User: The target is a bacterial putative pterin-4-alpha-carbinolamine dehydratase.

Target sequence: MTIQPASDQHLQAFLNSHPHWTVHNQKLHGQWVFENFVQAFAFMTAVALTAEAANHHPDWSNQYQRVTIDLTTHEAGGITQRDFELAEQIDRIVDHFQQGK

Starting nanobody, numbered sequentially: QVQLVESGGGLVQAGGSLRLSCAASGFTEVPYDMYWYRQAPGKEREWVAAILSGDDAAEYADSVKGRFTISRDNAKNTVYLQMNSLKPEDTAVYYCYVTDLPDYWGQGTQVTVSA

A model of the two together, with the target as the first chain:
């Protein structure tokens, strides 16, 4: 079963309503700077568990209090509905950190 | 704390140009990804452009690609949006934005493009 990359219109609509995310190199791109490393790592731990449950995993990196996440569907060669869904789950995790701070 | 102040808006004829500025203050540590959004009355907010913190890579919405250029002066902690070949549909309040915890938005600057 071949999944297709999202249309330009669908991507634009997603970006309009999800300000944590932008597009870069055909990937959804988000960056967050946390108060300290412990908070950054806790965020990544929550994301890792969510990604594993969804069987869809980010390309990501961490440098001290900064976390960078890129989402794409490699087998489709671009951004798909699977990426939008994981991005929304990540946004909910981010909201929990904003409520606590 | 963090403040984002947009400026450079105004009234311009179609085909004209404006340069918007977003001055950022109150950031203590690292450069951030910075974005421009716009919102016309009665319409939903629209992402326009982004400049990324790592290598100043720029991304644009299809509706402005080739007409708008985003750039950054890290020494002044200021992001610019050069808007050329303006069209009436570009009329909106333009906001700069930084994702952080909590997220930061500027108050906006009005751009009006007359036919």
């Amino acid at each position: 079963m071949t999944i297709q990359p999202a249309s330009d219109q669908h991507l634009q609509a997603f970006l309009n309503s999800h300000p944590h995310w932008t597009v870069h190199n055909q990937k959804l791109h988000g960056q967050w700077v946390f108060e300290n490393f412990v908070q950054a790592f806790a965020f990544m731990t929550a994301v890792a568990l969510t990604a594993e449950a969804a069987n869809h995993h980010p390309d990501w990196s961490n440098q001290y209090q900064r976390v960078t996440i890129d989402l794409t569907t490699h087998e489709a060669g671009g951004i798909t509905q699977r990426d939008f869904e994981l991005a929304e789950q990540i946004d909910r995790i981010v909201d929990h950190f904003q409520q606590g701070k | 704390q963090v403040q984002l102040v947009e400026s450079g808006g105004g009234l311009v004829q179609a085909g004209g140009s404006l340069r918007l500025s977003c001055a950022a203050s109150g950031f203590t540590e690292v450069p951030y990804d910075m974005y421009w959004y716009r919102q016309a009355p009665g319409k939903e907010r629209e992402w326009v452009a982004a400049i990324l913190s790592g290598d100043d890579a720029a991304e644009y919405a299809d509706s402005v690609k080739g007409r708008f250029t985003i750039s950054r002066d890290n020494a002044k902690n200021t992001v610019y949006l050069q808007m050329n070949s303006l069209k009436p549909e570009d009329t909106a309040v333009y906001y700069c934005y930084v994702t952080d915890l909590p997220d930061y938005w500027g108050q906006g600057t009005q751009v009006t493009v007359s036919a």

Reply: Structures and outcomes here are all computed, so each verdict reflects a predicted interface score, not a measured affinity.

User: The first mutant has E29L, S53Q and E59S. In the binder, E29 has no steady contact, S53 hydrogen-bonds to target Q31, and E59 lies against target V23 and H24, hydrogen-bonding to the latter. How does it fare?

Reply: It ranks far lower than the start and cannot be placed reliably on the target. Disrupting the CDR2 hydrogen bonds may be responsible, though no substitution is isolated.

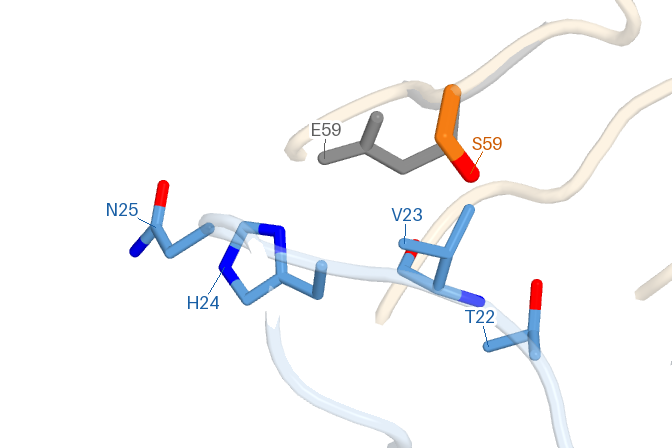
E59S near target V23 and H24, overlaid on the earlier pose, with the old side chain gray, the new orange and target residues blue. These views use one predicted model apiece and draw its polar contacts as dashes; a bond that most other predictions lack is treated as absent in the text.

User: What about Y35N, L52D and L101E? Y35 rests on target T22, L52 on target H24 and H29, and L101 on target F34 and Q98.

Reply: This mutant is far inferior by the score, with no dependable pose. Polar groups replace largely nonpolar packing surfaces in every CDR, probably making the interface costlier to bury.

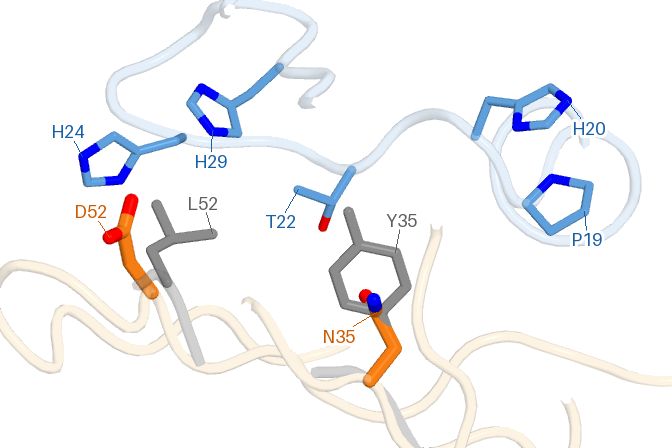
L52D and Y35N near target T22, H24 and H29, overlaid on the earlier pose.

User: And V30S with S53A? V30 sits against target V33, and S53 has its hydrogen bond to target Q31.

Reply: They rank far worse, and the binding arrangement is uncertain. Serine offers less hydrophobic surface than valine, and alanine lacks a hydroxyl; either loss could matter.

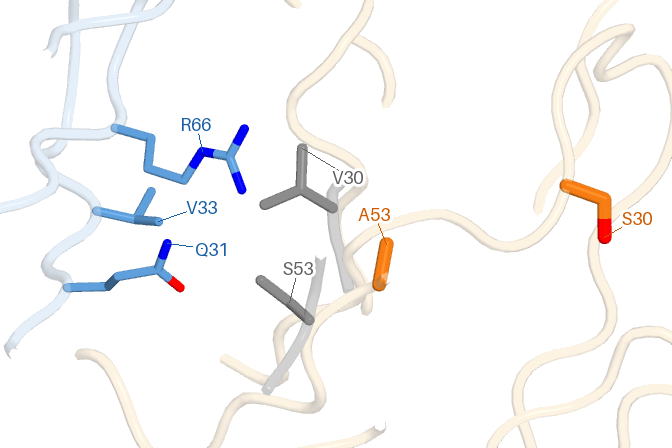
V30S and S53A with target Q31, V33 and R66.

User: Next come D33H and S53T. Binder D33 hydrogen-bonds to target H29 and leans on target Q31, the partner of S53.

Reply: The mutant ranks about level with the start, which stays the running best. Histidine reproduces the aspartate's contacts, while T53 only grazes Q31. Position 33 apparently needs no negative charge, and the S53 hydrogen bond looks dispensable in this pairing.

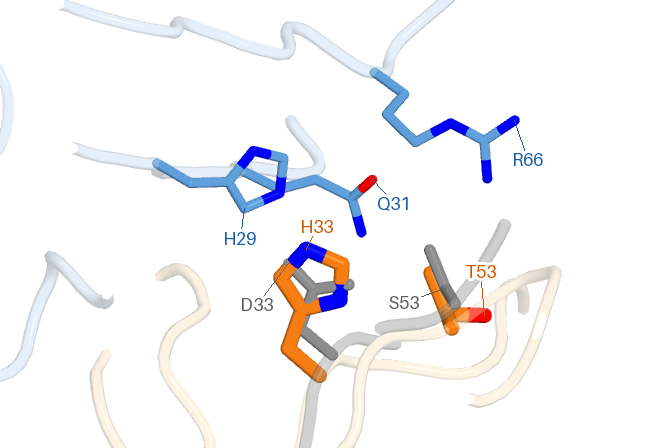
D33H and S53T with target H29 and Q31.

User: What does T99W do? T99, in CDR3, only brushes target H20, Q31 and W32.

Reply: The result is expected to be a much weaker binder, and no trustworthy pose emerges. The loop, as it stands, may be unable to accommodate the bulky indole.

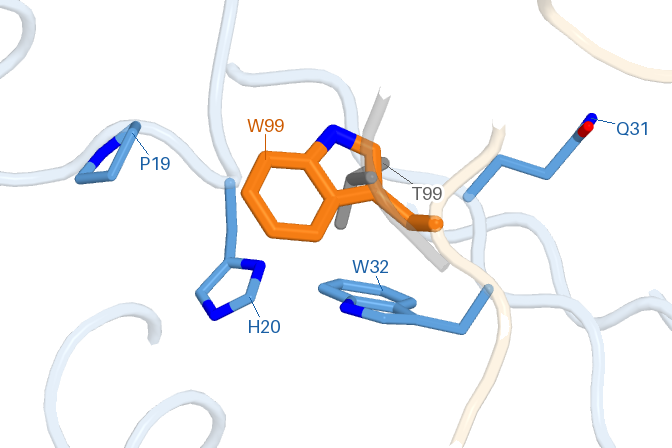
T99W with target H20, Q31 and W32.

User: How about L101D, replacing the leucine that meets target F34 and Q98?

Reply: It ranks far lower, without a convincing placement. A short, charged carboxylate is probably a poor partner for the F34 ring, consistent with the earlier mutant containing L101E.

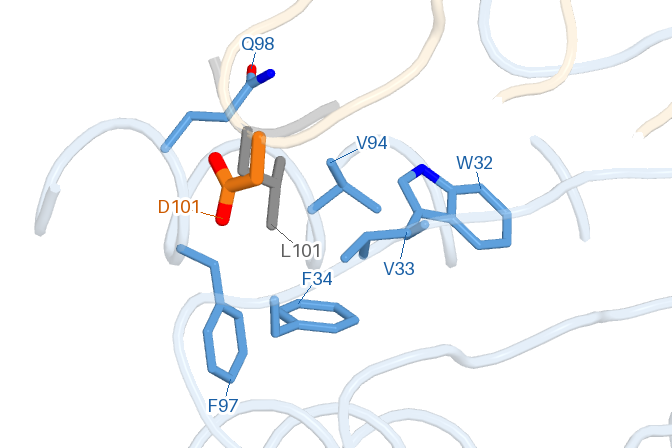
L101D near target F34 and Q98, overlaid on the earlier pose.

User: P31D changes a CDR1 proline that lightly contacts target Q31 and R66. What happens?

Reply: This mutant is superior by the score and becomes the running best. D31 makes a backbone-mediated hydrogen bond with R66. Replacing proline may free the local backbone, and a negative charge should suit the nearby arginine.

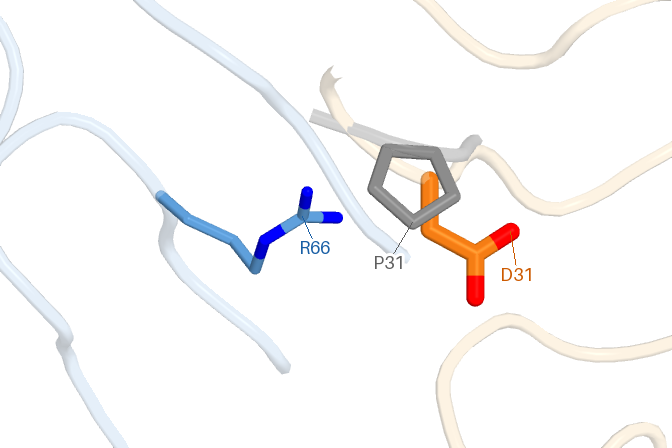
P31D with target R66.

User: On that background, what about A57G and T99L? A57 skims target H24, and T99 skims target P19, H20 and Q31.

Reply: The pair ranks far worse than the running best. G57 still only skims H24, L99 settles against H20, and binder E59 gains a hydrogen bond to the target N25 backbone. These contacts do not explain the drop.

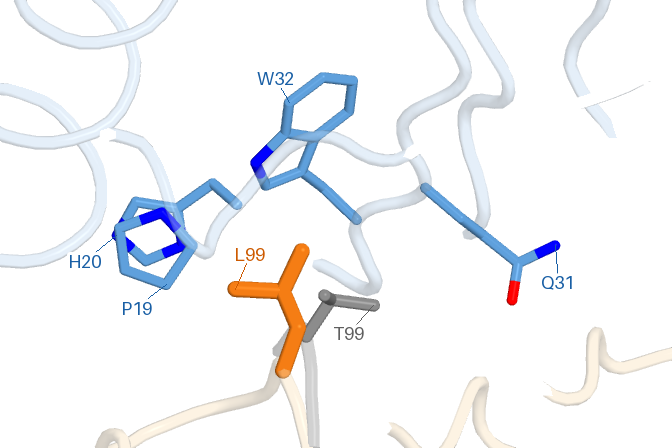
T99L with target P19, H20, Q31 and W32.

User: And T99W with D31 present, again replacing that loosely engaged threonine?

Reply: It ranks lower, so T99 stays. The tryptophan now has a defined position against target H20, W32 and V94, and hydrogen-bonds to the target Q31 backbone. Reaching this site may strain the loop more than the contacts repay.

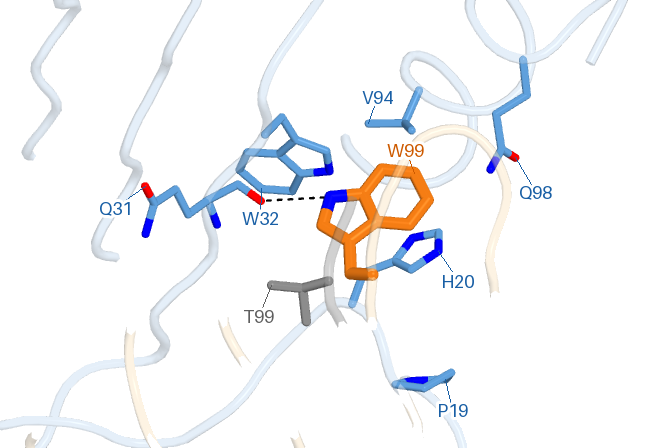
T99W with target H20, Q31, W32 and V94.

User: Next are E59Y and P102N. E59 engages target V23 and H24, while P102 is at the margin of target Q98.

Reply: The prediction is a much weaker binder whose pose is unresolved. Both mutants replacing E59 have fared badly, suggesting its hydrogen bond to H24 matters, but each carries other substitutions.

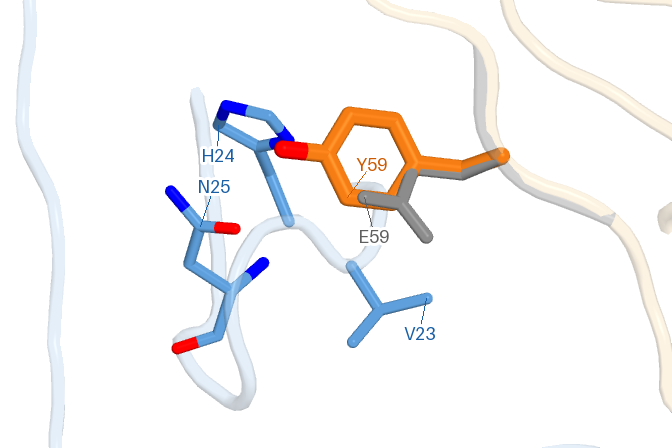
E59Y near target V23, H24 and N25, overlaid on the earlier pose.

User: What about G54E, T99W and P102G together? G54 has no regular partner, T99 brushes target P19, H20 and Q31, and P102 brushes target Q98.

Reply: The combination ranks higher and is carried forward. W99 nestles among target H20, W32, V33, V94 and Q98. Binder L101 leaves Q98, meets target E35 and forms a backbone-to-backbone hydrogen bond with target V33, while binder D33 gains a backbone hydrogen bond with target Q31.

Since T99W alone ranks lower on the same background, one or both companions must make the difference. E54 has no steady contact and G102 only grazes Q98, so the effect looks indirect. Plausibly, exchanging rigid proline for glycine lets CDR3 seat the tryptophan.

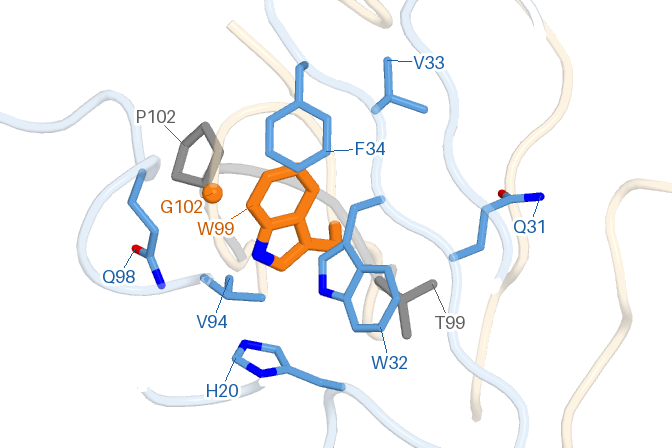
T99W and P102G with target H20, W32, V33, V94 and Q98.

User: Then Y35F, A50G and A57S? Y35 now lies against target W21 and T22, A50 against T22, and A57 just reaches target H24.

Reply: That mutant is inferior to the running best by the score. F35 retains only T22, G50 loses contact, and S57 remains marginal. Binder D33 also loses its backbone hydrogen bond with target Q31. Looser packing around T22 is a possible cause.

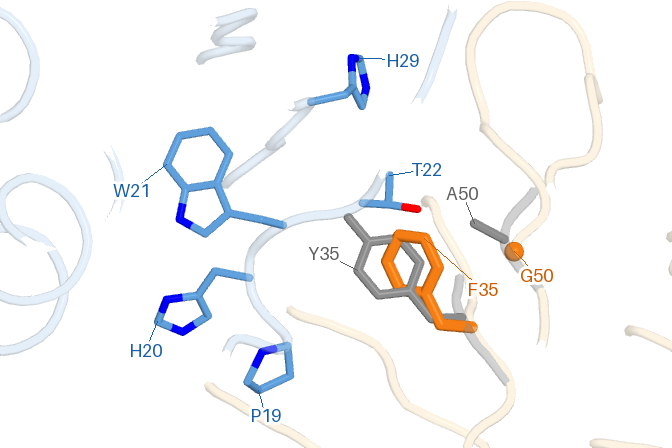
Y35F and A50G with target W21 and T22.

User: What does A50K do in place of the methyl group against target T22?

Reply: It ranks far worse, and the model finds no reliable pose. The space probably suits a small residue, leaving a long, charged lysine crowded and poorly solvated.

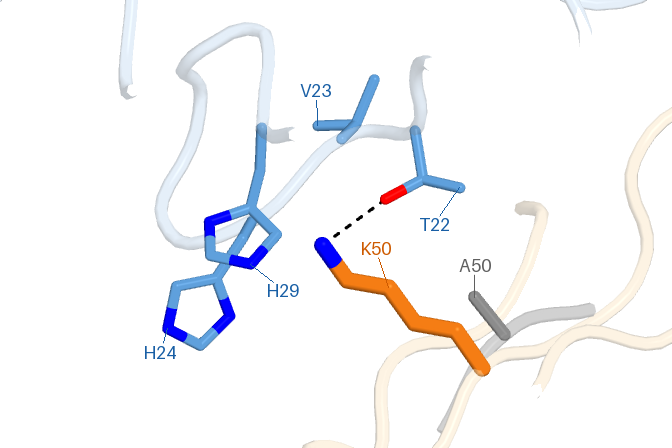
A50K with target T22, V23, H24 and H29.

User: How do E29N, L52H and G102E fare? Binder E29 grazes target Q65, L52 rests on target H24 and H29, and G102 grazes target Q98.

Reply: Together they rank far lower. N29 reaches target V33, and E102 stays peripheral. H52 lies on target T22 and H24 and hydrogen-bonds to the target V23 backbone, but no longer meets H29. Elsewhere, binder W47 leaves V23, E59 loses its bond to H24, and L101 loses a backbone bond with target Q99. CDR2 may have shifted, or CDR3 may miss its glycine.

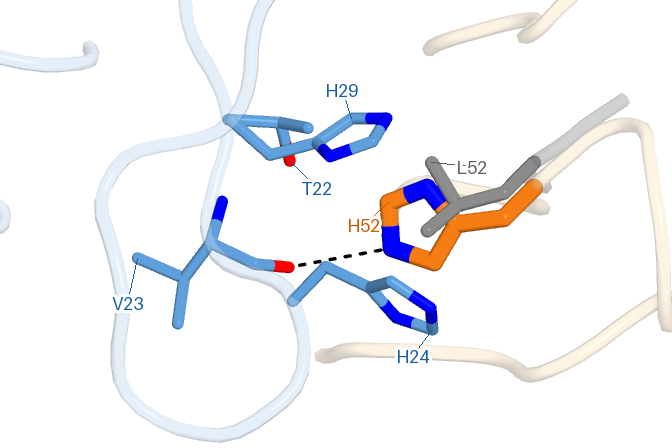
L52H with target T22, V23, H24 and H29.

User: Next are D100W and L101R. D100 hardly contacts target V33. L101 makes backbone-to-backbone hydrogen bonds with target V33 and Q99, and packs against target F34, E35 and Q99.

Reply: This is expected to be a stronger binder, and it becomes the running best. W100 covers V33, while R101 keeps the V33 backbone bond and the packing against F34 and E35, giving up Q99. The indole probably buries more of the valine. Arginine's long stem could stand in for leucine, with its charge suiting E35, although no salt bridge appears. Neither substitution can be credited alone.

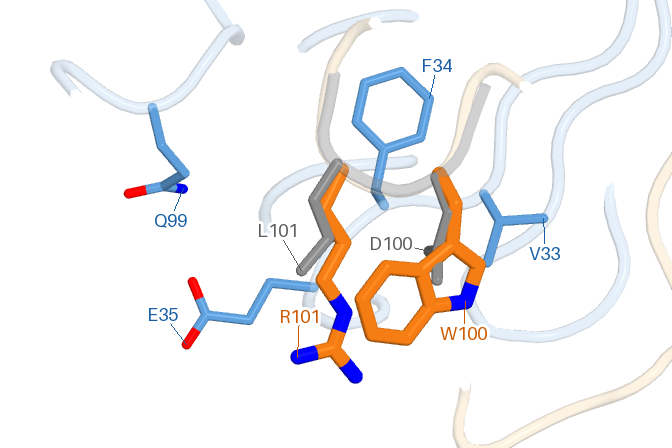
D100W and L101R with target V33, F34 and E35.

User: What about Y35P and W99Y? Y35 contacts target W21 and T22, and W99 contacts target H20, W32, V33, F34 and V94.

Reply: The score is about unchanged, so the running best stands. P35 only brushes target P19. Y99 keeps W32 and V94 and hydrogen-bonds to target Q98, while binder Y97 gains a hydrogen bond to H20. Binder E46 loses target N16, and R101 loses F34. The new bonds may offset the lost packing, and Y35 looks replaceable here.

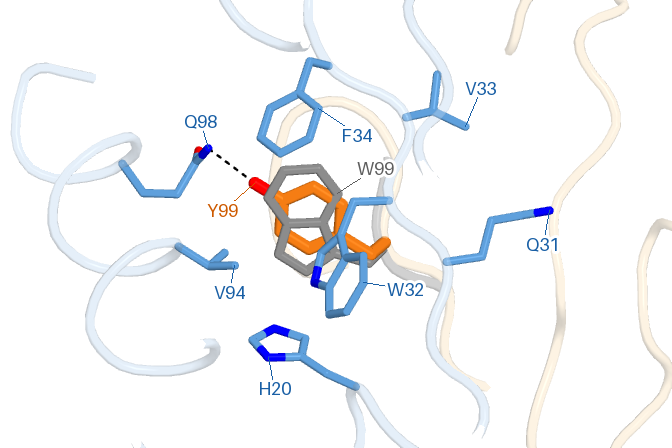
W99Y with target H20, W32, V94 and Q98.

User: And W99I with R101F? W99 fills the site around target W32 and V94, while R101 bonds to the target V33 backbone and meets target F34 and E35.

Reply: They rank far worse. I99 reaches only target H20, and F101 keeps F34 and E35 but loses the backbone bond. In the framework, Y37 no longer packs against target N16, nor W47 against target V23. Isoleucine seems too short to reach W32 and V94, though R101F may share the blame.

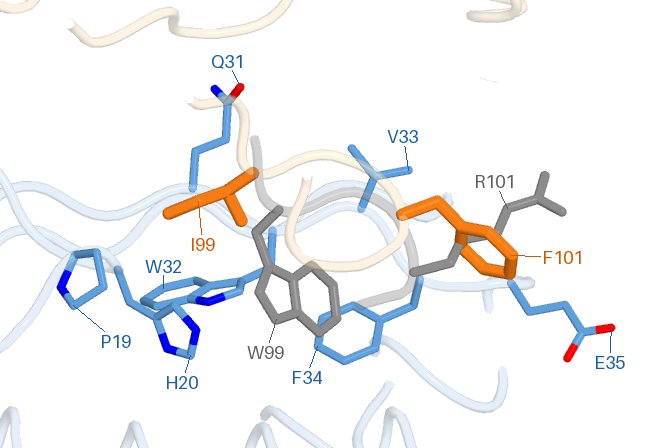
W99I and R101F with target H20, W32, V33, F34 and E35.

User: What happens with Y35H and Y97V? Y35 sits on target W21 and T22, and Y97 on target P19.

Reply: The mutant ranks about the same and is not adopted. H35 preserves the tyrosine's contacts, V97 has no steady partner, and binder W47 moves from target V23 to T22. A smaller ring seems adequate at 35, and Y97 apparently contributes little.

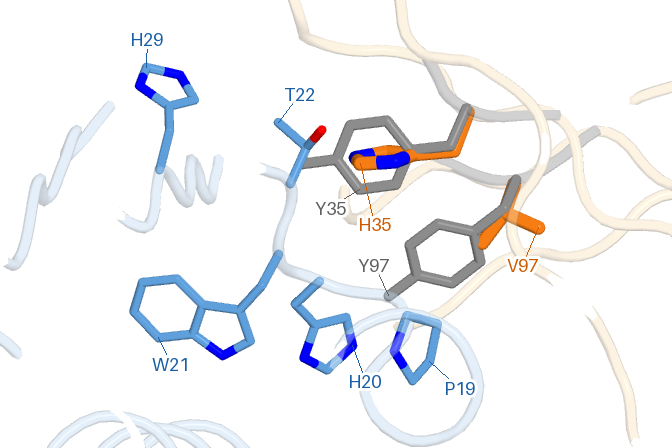
Y35H and Y97V with target P19, W21 and T22.

User: Which design is best overall?

Reply: The one carrying P31D, G54E, T99W, D100W, L101R and P102G. It ranks far higher than the start and has a confidently predicted interface, where D31 forms a salt bridge with target R66.

Final sequence: QVQLVESGGGLVQAGGSLRLSCAASGFTEVDYDMYWYRQAPGKEREWVAAILSEDDAAEYADSVKGRFTISRDNAKNTVYLQMNSLKPEDTAVYYCYVWWRGDYWGQGTQVTVSA

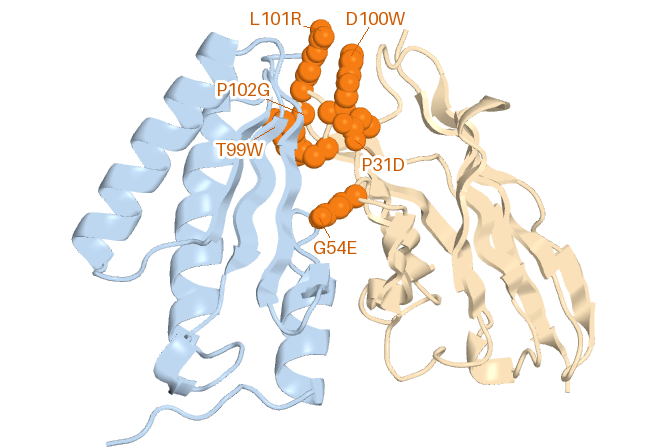
The final complex, target pale blue and binder pale orange, with side chains that differ from the start as orange spheres.

User: What does this target want from a binder?

Reply: The predictions favor a CDR3 fitted against target W32 through E35. That means an aromatic residue at binder position 99 reaching target W32 and V94, a broad hydrophobic surface at 100 over target V33, and a long side chain at 101 beside target F34 and E35, with its backbone bonded to V33. Tryptophan at 99 is favored only in designs that also carry G102 and E54.

In CDR1, they favor aspartate at 31 facing target R66 and a hydrogen-bonding residue at 33 for target H29. Along the target strand from T22 to H24, they favor small A50, hydrophobic L52 and hydrogen-bonding E59, though the evidence for the last two comes from combined substitutions. Framework Y37 and W47 hold the target helix around L15 and N16, but their importance is untested. Binder positions 35 and 97 appear more tolerant.

The predictions argue against an acidic residue at 101, lysine at 50, and bulk at 99 without accompanying changes that let it fit.